A proline in a loop of the target, a DUF985 domain-containing protein, sits at the heart of this binding site, touched by two helices of a 71-residue minibinder. The structures and binding effects described here all come from computational prediction, and none has been measured.

Target sequence: MGERPELAAVLDMQPHPEGGWYRETWRSPVEFTPSGYGDTRAAATSIHFLLLPGERSAPHTVRSDELWFWHRGGPLLLNIDGEEIVLGPDVEHGQLLQAVVPGGVSQAARPAGDEYVLVSCIVSPGFDFADFRLD

Starting binder: RREWRVPTREELRKYKEFLKERLREANEKYGLSKELKEAFMDTVNRRFSKVLKALGLDPDDPEFIMDDRDV

Here is the predicted structure of the unmutated complex.
């Protein structure tokens, strides 16, 4: 058995190509051909995504809208087209529990401090390998 | 929302170099198992295959195949 961070092992995650750790948790059985995509997609897909201190999700662009949902750990800095927002538990001081990255807009993420961050990311129309570009 | 464009071949080349570095760094930090390294490389190779096909290029182009030599 290879070594993984303990939480990634508990949640059965693998290294994410852009950084961090992930596991696809759901892929909608509903499929359609979204306008302008030229091919079928699931209606939506979801992953669990984990970033440890010092890790990041490198700047990238996804064709579809992507929702980020904070679950636990420390706050996350989410950069959307140069604007930085904070996801986290302190809703009374301006942290958000979720955010939307519009399709075609560059995004990047990293833990704000020395704590891990666990989120879900939901892509709709569902994620396809053809719908990704590193920035 | 912005209009989608597929990446250029040069952008794909830079992406491959980024992914090689990503895998090396993760392996150095955590000591990835053979199975986890293979899962990463398989994921990467499927991504390149789909994007190359979308560009009208050879989806099996050896320039964009990641294997043990890239680790």
């Amino acid at each position: 058995m290879g070594e993984r961070p303990e939480l990634a092992a508990v949640l059965d995650m693998q290294p994410h190509p852009e950084g961090g750790w992930y596991r696809e948790t759901w892929r909608s059985p509903v499929e359609f051909t979204p306008s302008g995509y030229g091919d079928t997609r699931a209606a939506a897909t979801s992953i669990h995504f984990l970033l440890l201190p010092g890790e990041r999700s490198a700047p990238h662009t996804v064709r579809s809208d992507e929702l980020w949902f904070w679950h636990r750990g420390g706050p996350l800095l989410l950069n959307i087209d140069g604007e930085e927002i904070v996801l986290g538990p302190d809703v009374e001081h301006g942290q958000l529990l979720q955010a939307v990255v519009p399709g075609g807009v560059s995004q990047a993420a990293r833990p704000a401090g020395d704590e891990y961050v666990l989120v879900s990311c939901i892509v709709s129309p569902g994620f396809d390998f053809a719908d990704f570009r590193l920035d | 929302r912005r209009e989608w464009r597929v990446p250029t071949r040069e952008e794909l080349r830079k992406y491959k170099e980024f992914l090689k570095e990503r895998l090396r760094e993760a392996n150095e930090k955590y000591g990835l198992s053979k199975e986890l390294k293979e899962a990463f490389m398989d994921t990467v190779n499927r991504r390149f295959s789909k994007v190359l096909k979308a560009l009208g290029l050879d989806p099996d182009d050896p320039e964009f195949i990641m294997d043990d030599r890239d680790v």

That proline is target P17. Each step makes substitutions in the baseline, the best binder so far, and residues belong to the binder unless marked as the target's.

The first step is A26L/L57E, at a helix 1 position and a loop position that have no stable contact with the target. The modelled interaction gets stronger, and this becomes the baseline. L26 now lies against target P15 and W21, while E57 stays out of contact. Covering those rings with a larger nonpolar side chain is the likely benefit, though the substitutions are not tested separately.

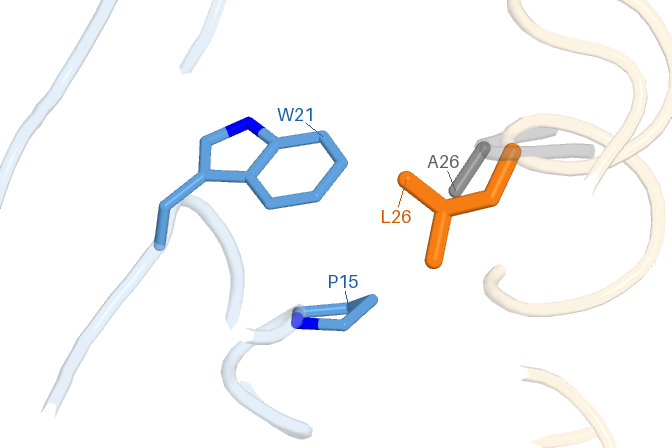
A26L beside target P15 and W21, with the old side chain gray, the new one orange and target residues blue. The close-ups each come from a single predicted structure, whose polar contacts are dashed; the text counts only contacts that most of the models share.

Next comes Y15P/L26E/L32A. In helix 1, Y15 hydrogen-bonds to target E18 and touches target F129, F132 and L134. L26 covers target P15 and W21, and loop residue L32 grazes target E3. The variant is far inferior by the score, and the model cannot place it reliably. Proline may disrupt the helix, and glutamate brings charge to a nonpolar patch.

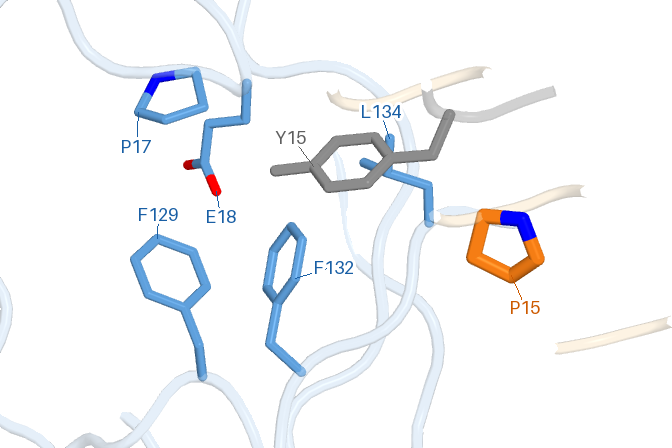
Y15P with target P17, E18, F129, F132 and L134.

W4D/E11W/R22N/Y30F replaces a loop tryptophan nestled among target residues 61–63 and 131–133. Along helix 1, E11 brushes target R133, R22 hydrogen-bonds to the backbone of target H16 and G20, and Y30 rests on target residues 3–5 and W21. By the model, this design is much less likely to bind. No dependable pose emerges, plausibly because both the large ring at position 4 and the arginine's reach are gone.

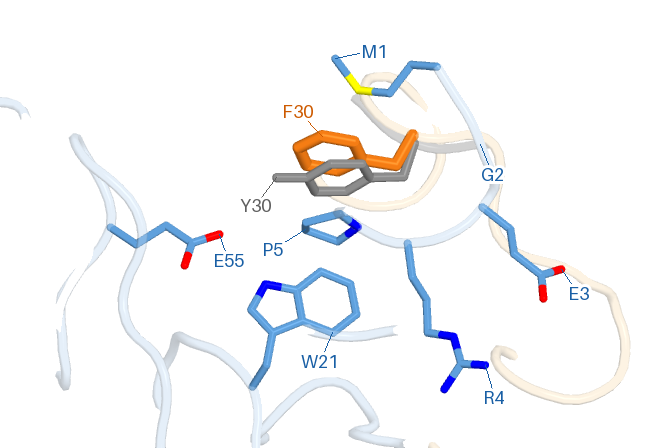
Y30F, laid onto the earlier pose, near target E3, R4, P5 and W21.

R46E/R47K/V51T changes helix 2. R46 has no lasting partner, R47 touches target P17 and F129 and forms a salt bridge with target E18, and V51 meets target F129. The result is superior by the score, and all three substitutions carry forward. K47 keeps the arginine's contacts, while E46 and T43 now reach target F129 and T51 only skims it. A better fit around that ring may explain the gain.

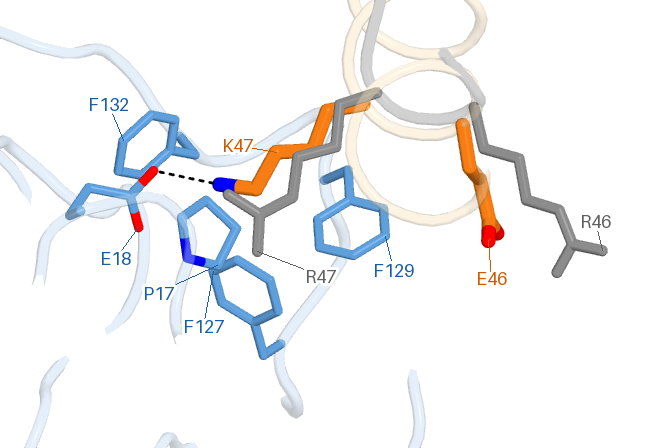
R47K and R46E with target P17, E18, F129 and F132.

In P7I/Y15W/S33D/T43H, loop residues P7 and S33 start against target R133 and E3 respectively, Y15 against target E18, F132 and L134, and T43 against target F129. The modelled interaction gets much weaker. I7 keeps its partner, D33 moves to target M1, W15 lacks the tyrosine's hydrogen bond, and H43 gains one to target Y22. The bulkier residues may fit poorly, but the contacts offer no clear cause.

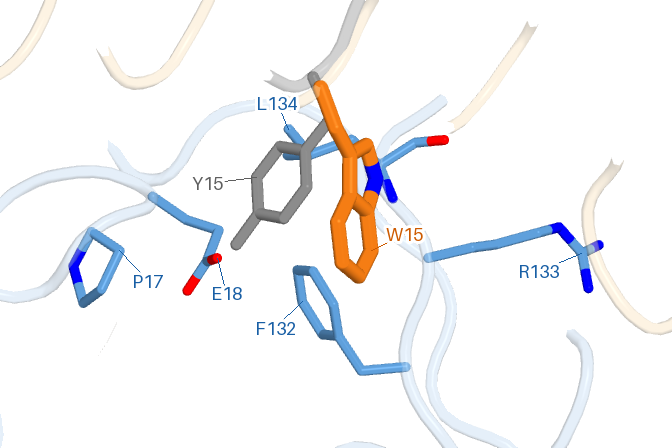
Y15W near target E18, F132, R133 and L134.

R5Y/P7F/R22N alters two loop residues lying on target R133, with R5 also making a backbone hydrogen bond there, plus the arginine that holds target H16 and G20. This variant is far inferior by the score. F7 reaches target R133 and L134, but Y5 hardly contacts the target, and N22 bonds to the backbone of target P17 instead. Losing the original hydrogen bonds probably contributes.

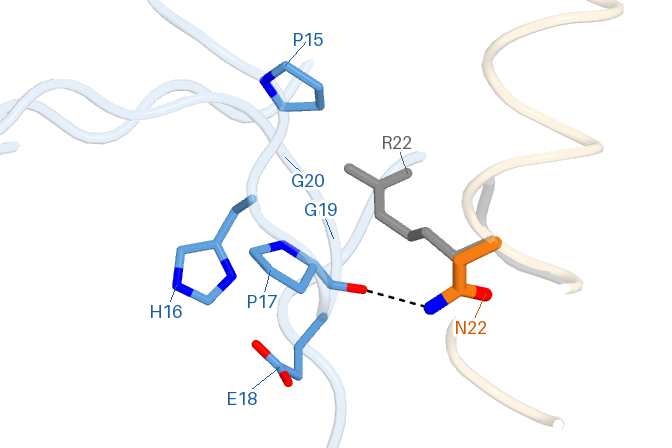
R22N beside target residues P15 through G20.

Y15L/K47S replaces two partners of target E18: Y15, which also touches target F132 and L134, and K47, which also touches target P17 and F129. The model makes binding less likely. L15 retains only target L134, while S47 contacts target F129 and hydrogen-bonds to its backbone. The smaller side chains seem to leave too much of this surface uncovered.

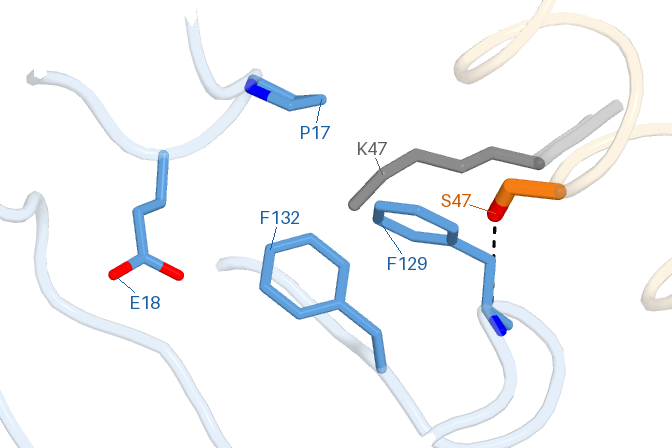
K47S with target P17, E18, F129 and F132.

L26M/L36V/E46D acts on L26, over target P15 and W21; L36 in helix 2, against target E3, R4 and Q14; and E46, on target F129. The modelled interaction becomes much weaker. M26 loses target W21, V36 touches only target P15, and D46 keeps its contact. Each substitution preserves chemical character, which suggests that side-chain shape matters here.

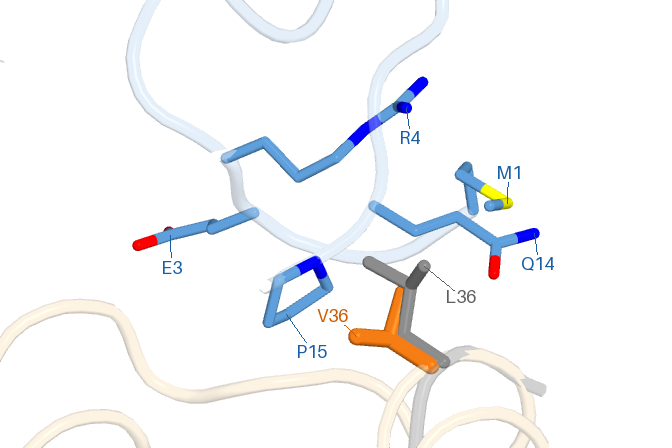
L36V near target E3, R4, Q14 and P15.

With P7T/F18W/K47F, the contacts in play are P7 with target R133, helix 1 residue F18 with target E18, A58 and L134, and K47 with target P17, E18 and F129. By the score, the design is far inferior. The binder shifts: T7 loses contact, W18 moves to target M13 and Q14, F47 lands around target L11 and W21, and W4 leaves target residues 61–63. The original pose may have no room for the new rings.

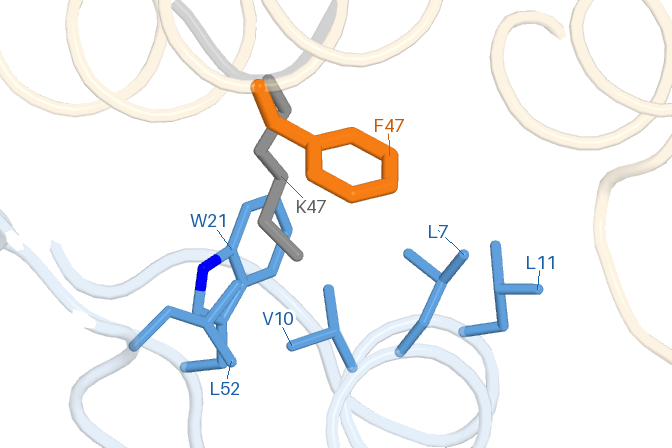
K47F, with the old binder laid onto the new pose, near target L7, V10, L11 and W21.

R1L/W4F/Y15F/L36Y involves R1, in faint contact with target G103 and V105; W4, among target residues 61–63 and 131–133; Y15, bonded to target E18; and L36, on target E3, R4 and Q14. Binding is much less likely, by the model. F4 keeps the tryptophan's partners, L1 finds target P102, and Y36 bonds to the backbone of target M13. However, neither F15 nor K47 bonds to target E18, and T43 and E46 leave target F129, hinting that helix 2 sits less well.

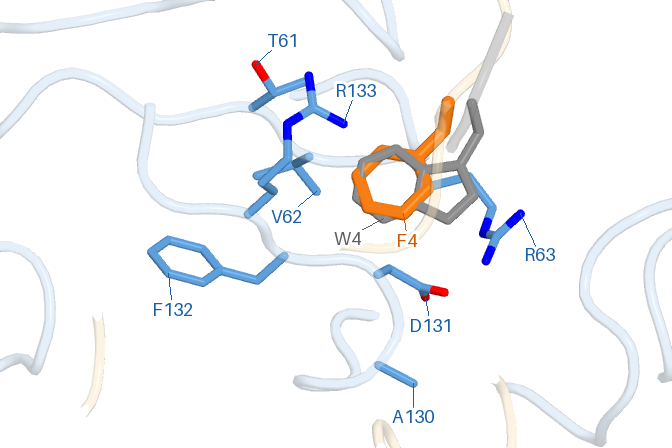
W4F among target T61, V62, R63, D131, F132 and R133.

Y15F/R22Q/L32T/K50L replaces the residues that bond to target E18 (Y15) and target H16 and G20 (R22), graze target E3 (L32), and pair with target D128 from helix 2 (K50). The modelled interaction weakens sharply. Q22 switches to the backbone of target P17, T32 makes no stable contact, and F15 and L50 keep their packing but lose their polar bonds. The combined loss of polar anchors is a plausible cause.

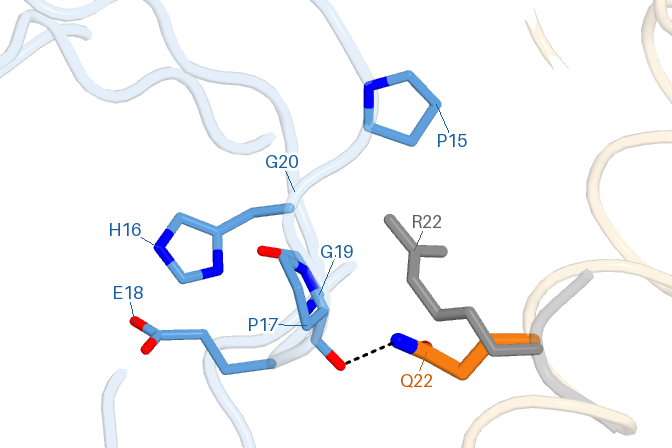
R22Q beside target H16, P17, G19 and G20.

E11Q/R22N/Y30M/L32N changes the light contacts of E11 and L32 with target R133 and E3, the bonds of R22 to the target backbone, and the ring of Y30 on target E3, P5 and W21. It is inferior by the score. Q11 and N32 sit free, M30 keeps target P5 and W21, and N22 again bonds to target P17. A short amide appears unable to stand in for arginine.

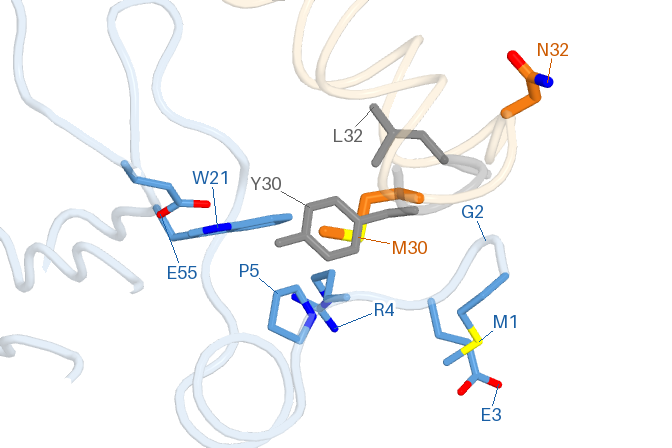
Y30M and L32N near target E3, R4, P5 and W21.

In W4R/E11Q/E46K/K47Y, W4 starts between its two target segments, E11 near target R133, E46 on target F129, and K47 paired with target E18. The model finds this variant far less likely to bind. R4 and Q11 hold no stable contact, though K46 and Y47 still touch target F129. Losing the tryptophan's broad surface is a likely cause, and target R63 and R133 may repel the incoming arginine.

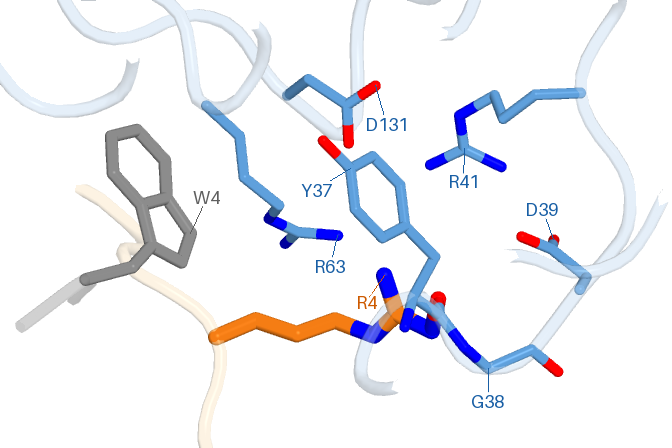
W4R, with the old binder laid onto the new pose, near target D39, R41, R63 and D131.

F18L/Y30F/L36M takes F18 from target E18, A58 and L134, Y30 from target E3, P5 and W21, and L36 from target E3, R4 and Q14. The modelled interaction gets weaker. L18 only just reaches target L134, F30 keeps target P5 and W21 and makes a backbone bond with target E3, and M36 meets target R4 and P15. Leucine may be too small for position 18.

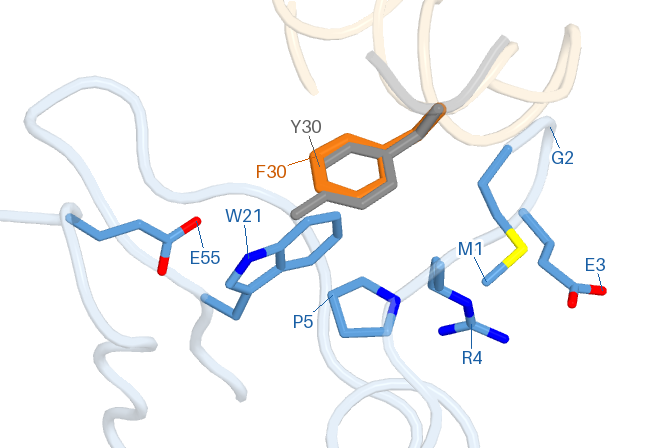
Y30F with target E3, P5, W21 and E55.

R1N/R2F/R22E/Y30F changes two arginines loosely touching the area of target G103, along with R22 at target H16 and G20 and Y30 at target E3, P5 and W21. The outcome is far inferior by the score. N1 is free, F2 meets target R63 and G104, F30 behaves as in the previous step, and E22 loses the backbone bonds. That loss probably matters, since a carboxylate cannot donate hydrogen bonds to backbone carbonyls.

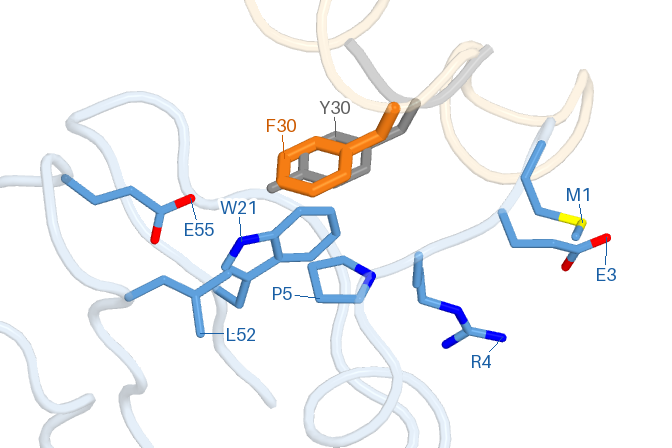
Y30F near target E3, P5, W21 and L52.

R1Y/L36F puts rings where R1 skims target G103 and V105 and where L36 meets target E3, R4 and Q14. By the model, binding becomes much less likely. Y1 gains a hydrogen bond to target D65, F36 touches target R4 and P15, and T43 leaves target F129. As with L36Y, a ring at position 36 may unsettle helix 2, although position 1 changes in both steps too.

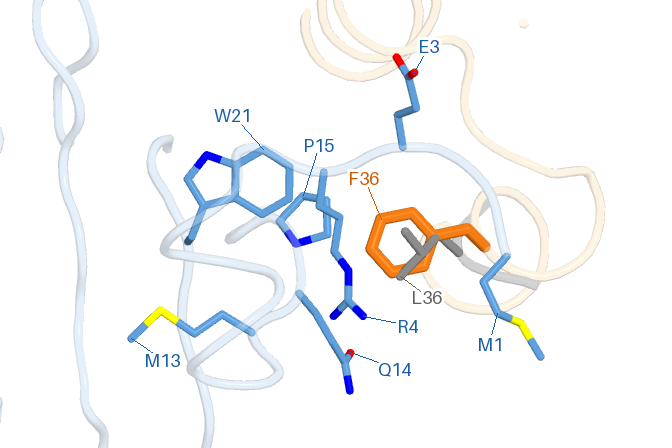
L36F beside target E3, R4, Q14 and P15.

L19F/E25D/K34E/T43V alters L19 in helix 1, on target P17, and T43 in helix 2, on target F129, while E25 and K34 have no stable partners. The modelled interaction gets stronger, giving a new baseline. F19 spans target P17 and L134, V43 spans target P17 and F129, and D25 and E34 remain free. Y15 trades its bond to target E18 for one to the backbone of target L134. Fuller nonpolar cover of the central proline is the likely gain, though no substitution is isolated.

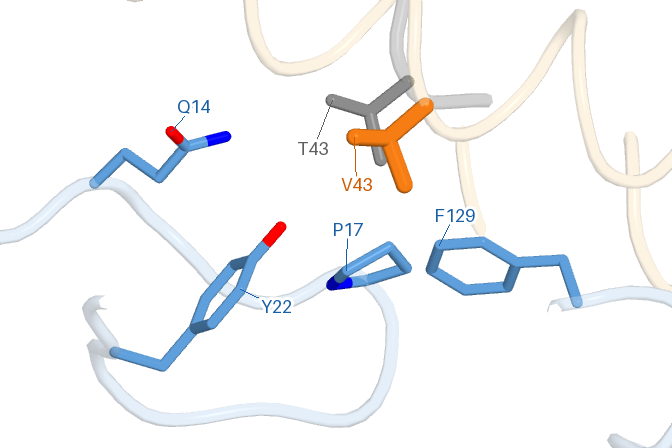
T43V with target Q14, P17, Y22 and F129.

This last baseline is the best design overall, far superior to the start by the score. It carries L19F/E25D/A26L/K34E/T43V/R46E/R47K/V51T/L57E.

Final binder: RREWRVPTREELRKYKEFFKERLRDLNEKYGLSEELKEAFMDVVNEKFSKTLKALGEDPDDPEFIMDDRDV

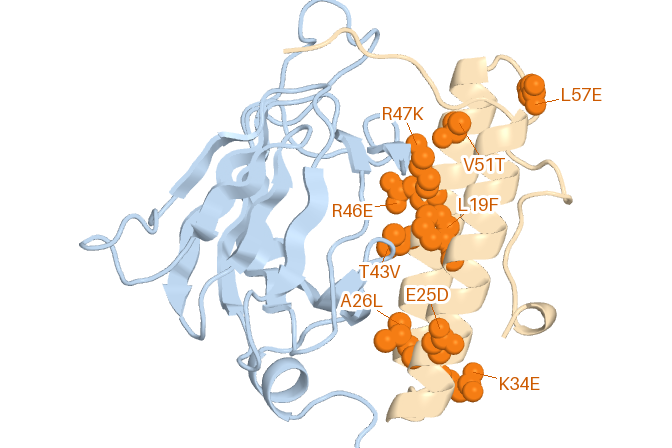
The final complex, with the target pale blue, the binder pale orange and side chains that differ from the start as orange spheres.

The predictions favor a binder that covers the target's exposed rings with well-fitted nonpolar side chains: F19, F40, V43 and V44 around target P17, L26 on target P15 and W21, and Y30 on target P5 and W21. They also favor keeping W4 between its two target segments, Y15 and F18 beside target L134, and leucine at position 36. The preferred polar anchors are long and positive: R22 at the backbone of target H16 and G20, K50 at target D128, and K47, which ends up bonded to the backbone of target F129 and F132. Bonds to target E18 appear dispensable, since the final design has none.

Because the substitutions come in groups, the warnings are inferences. The predictions argue against charge at positions 4 and 26, proline at 15, a shorter or acidic residue at 22, resizing the side chain at 18, and aromatic rings at 36 or 47.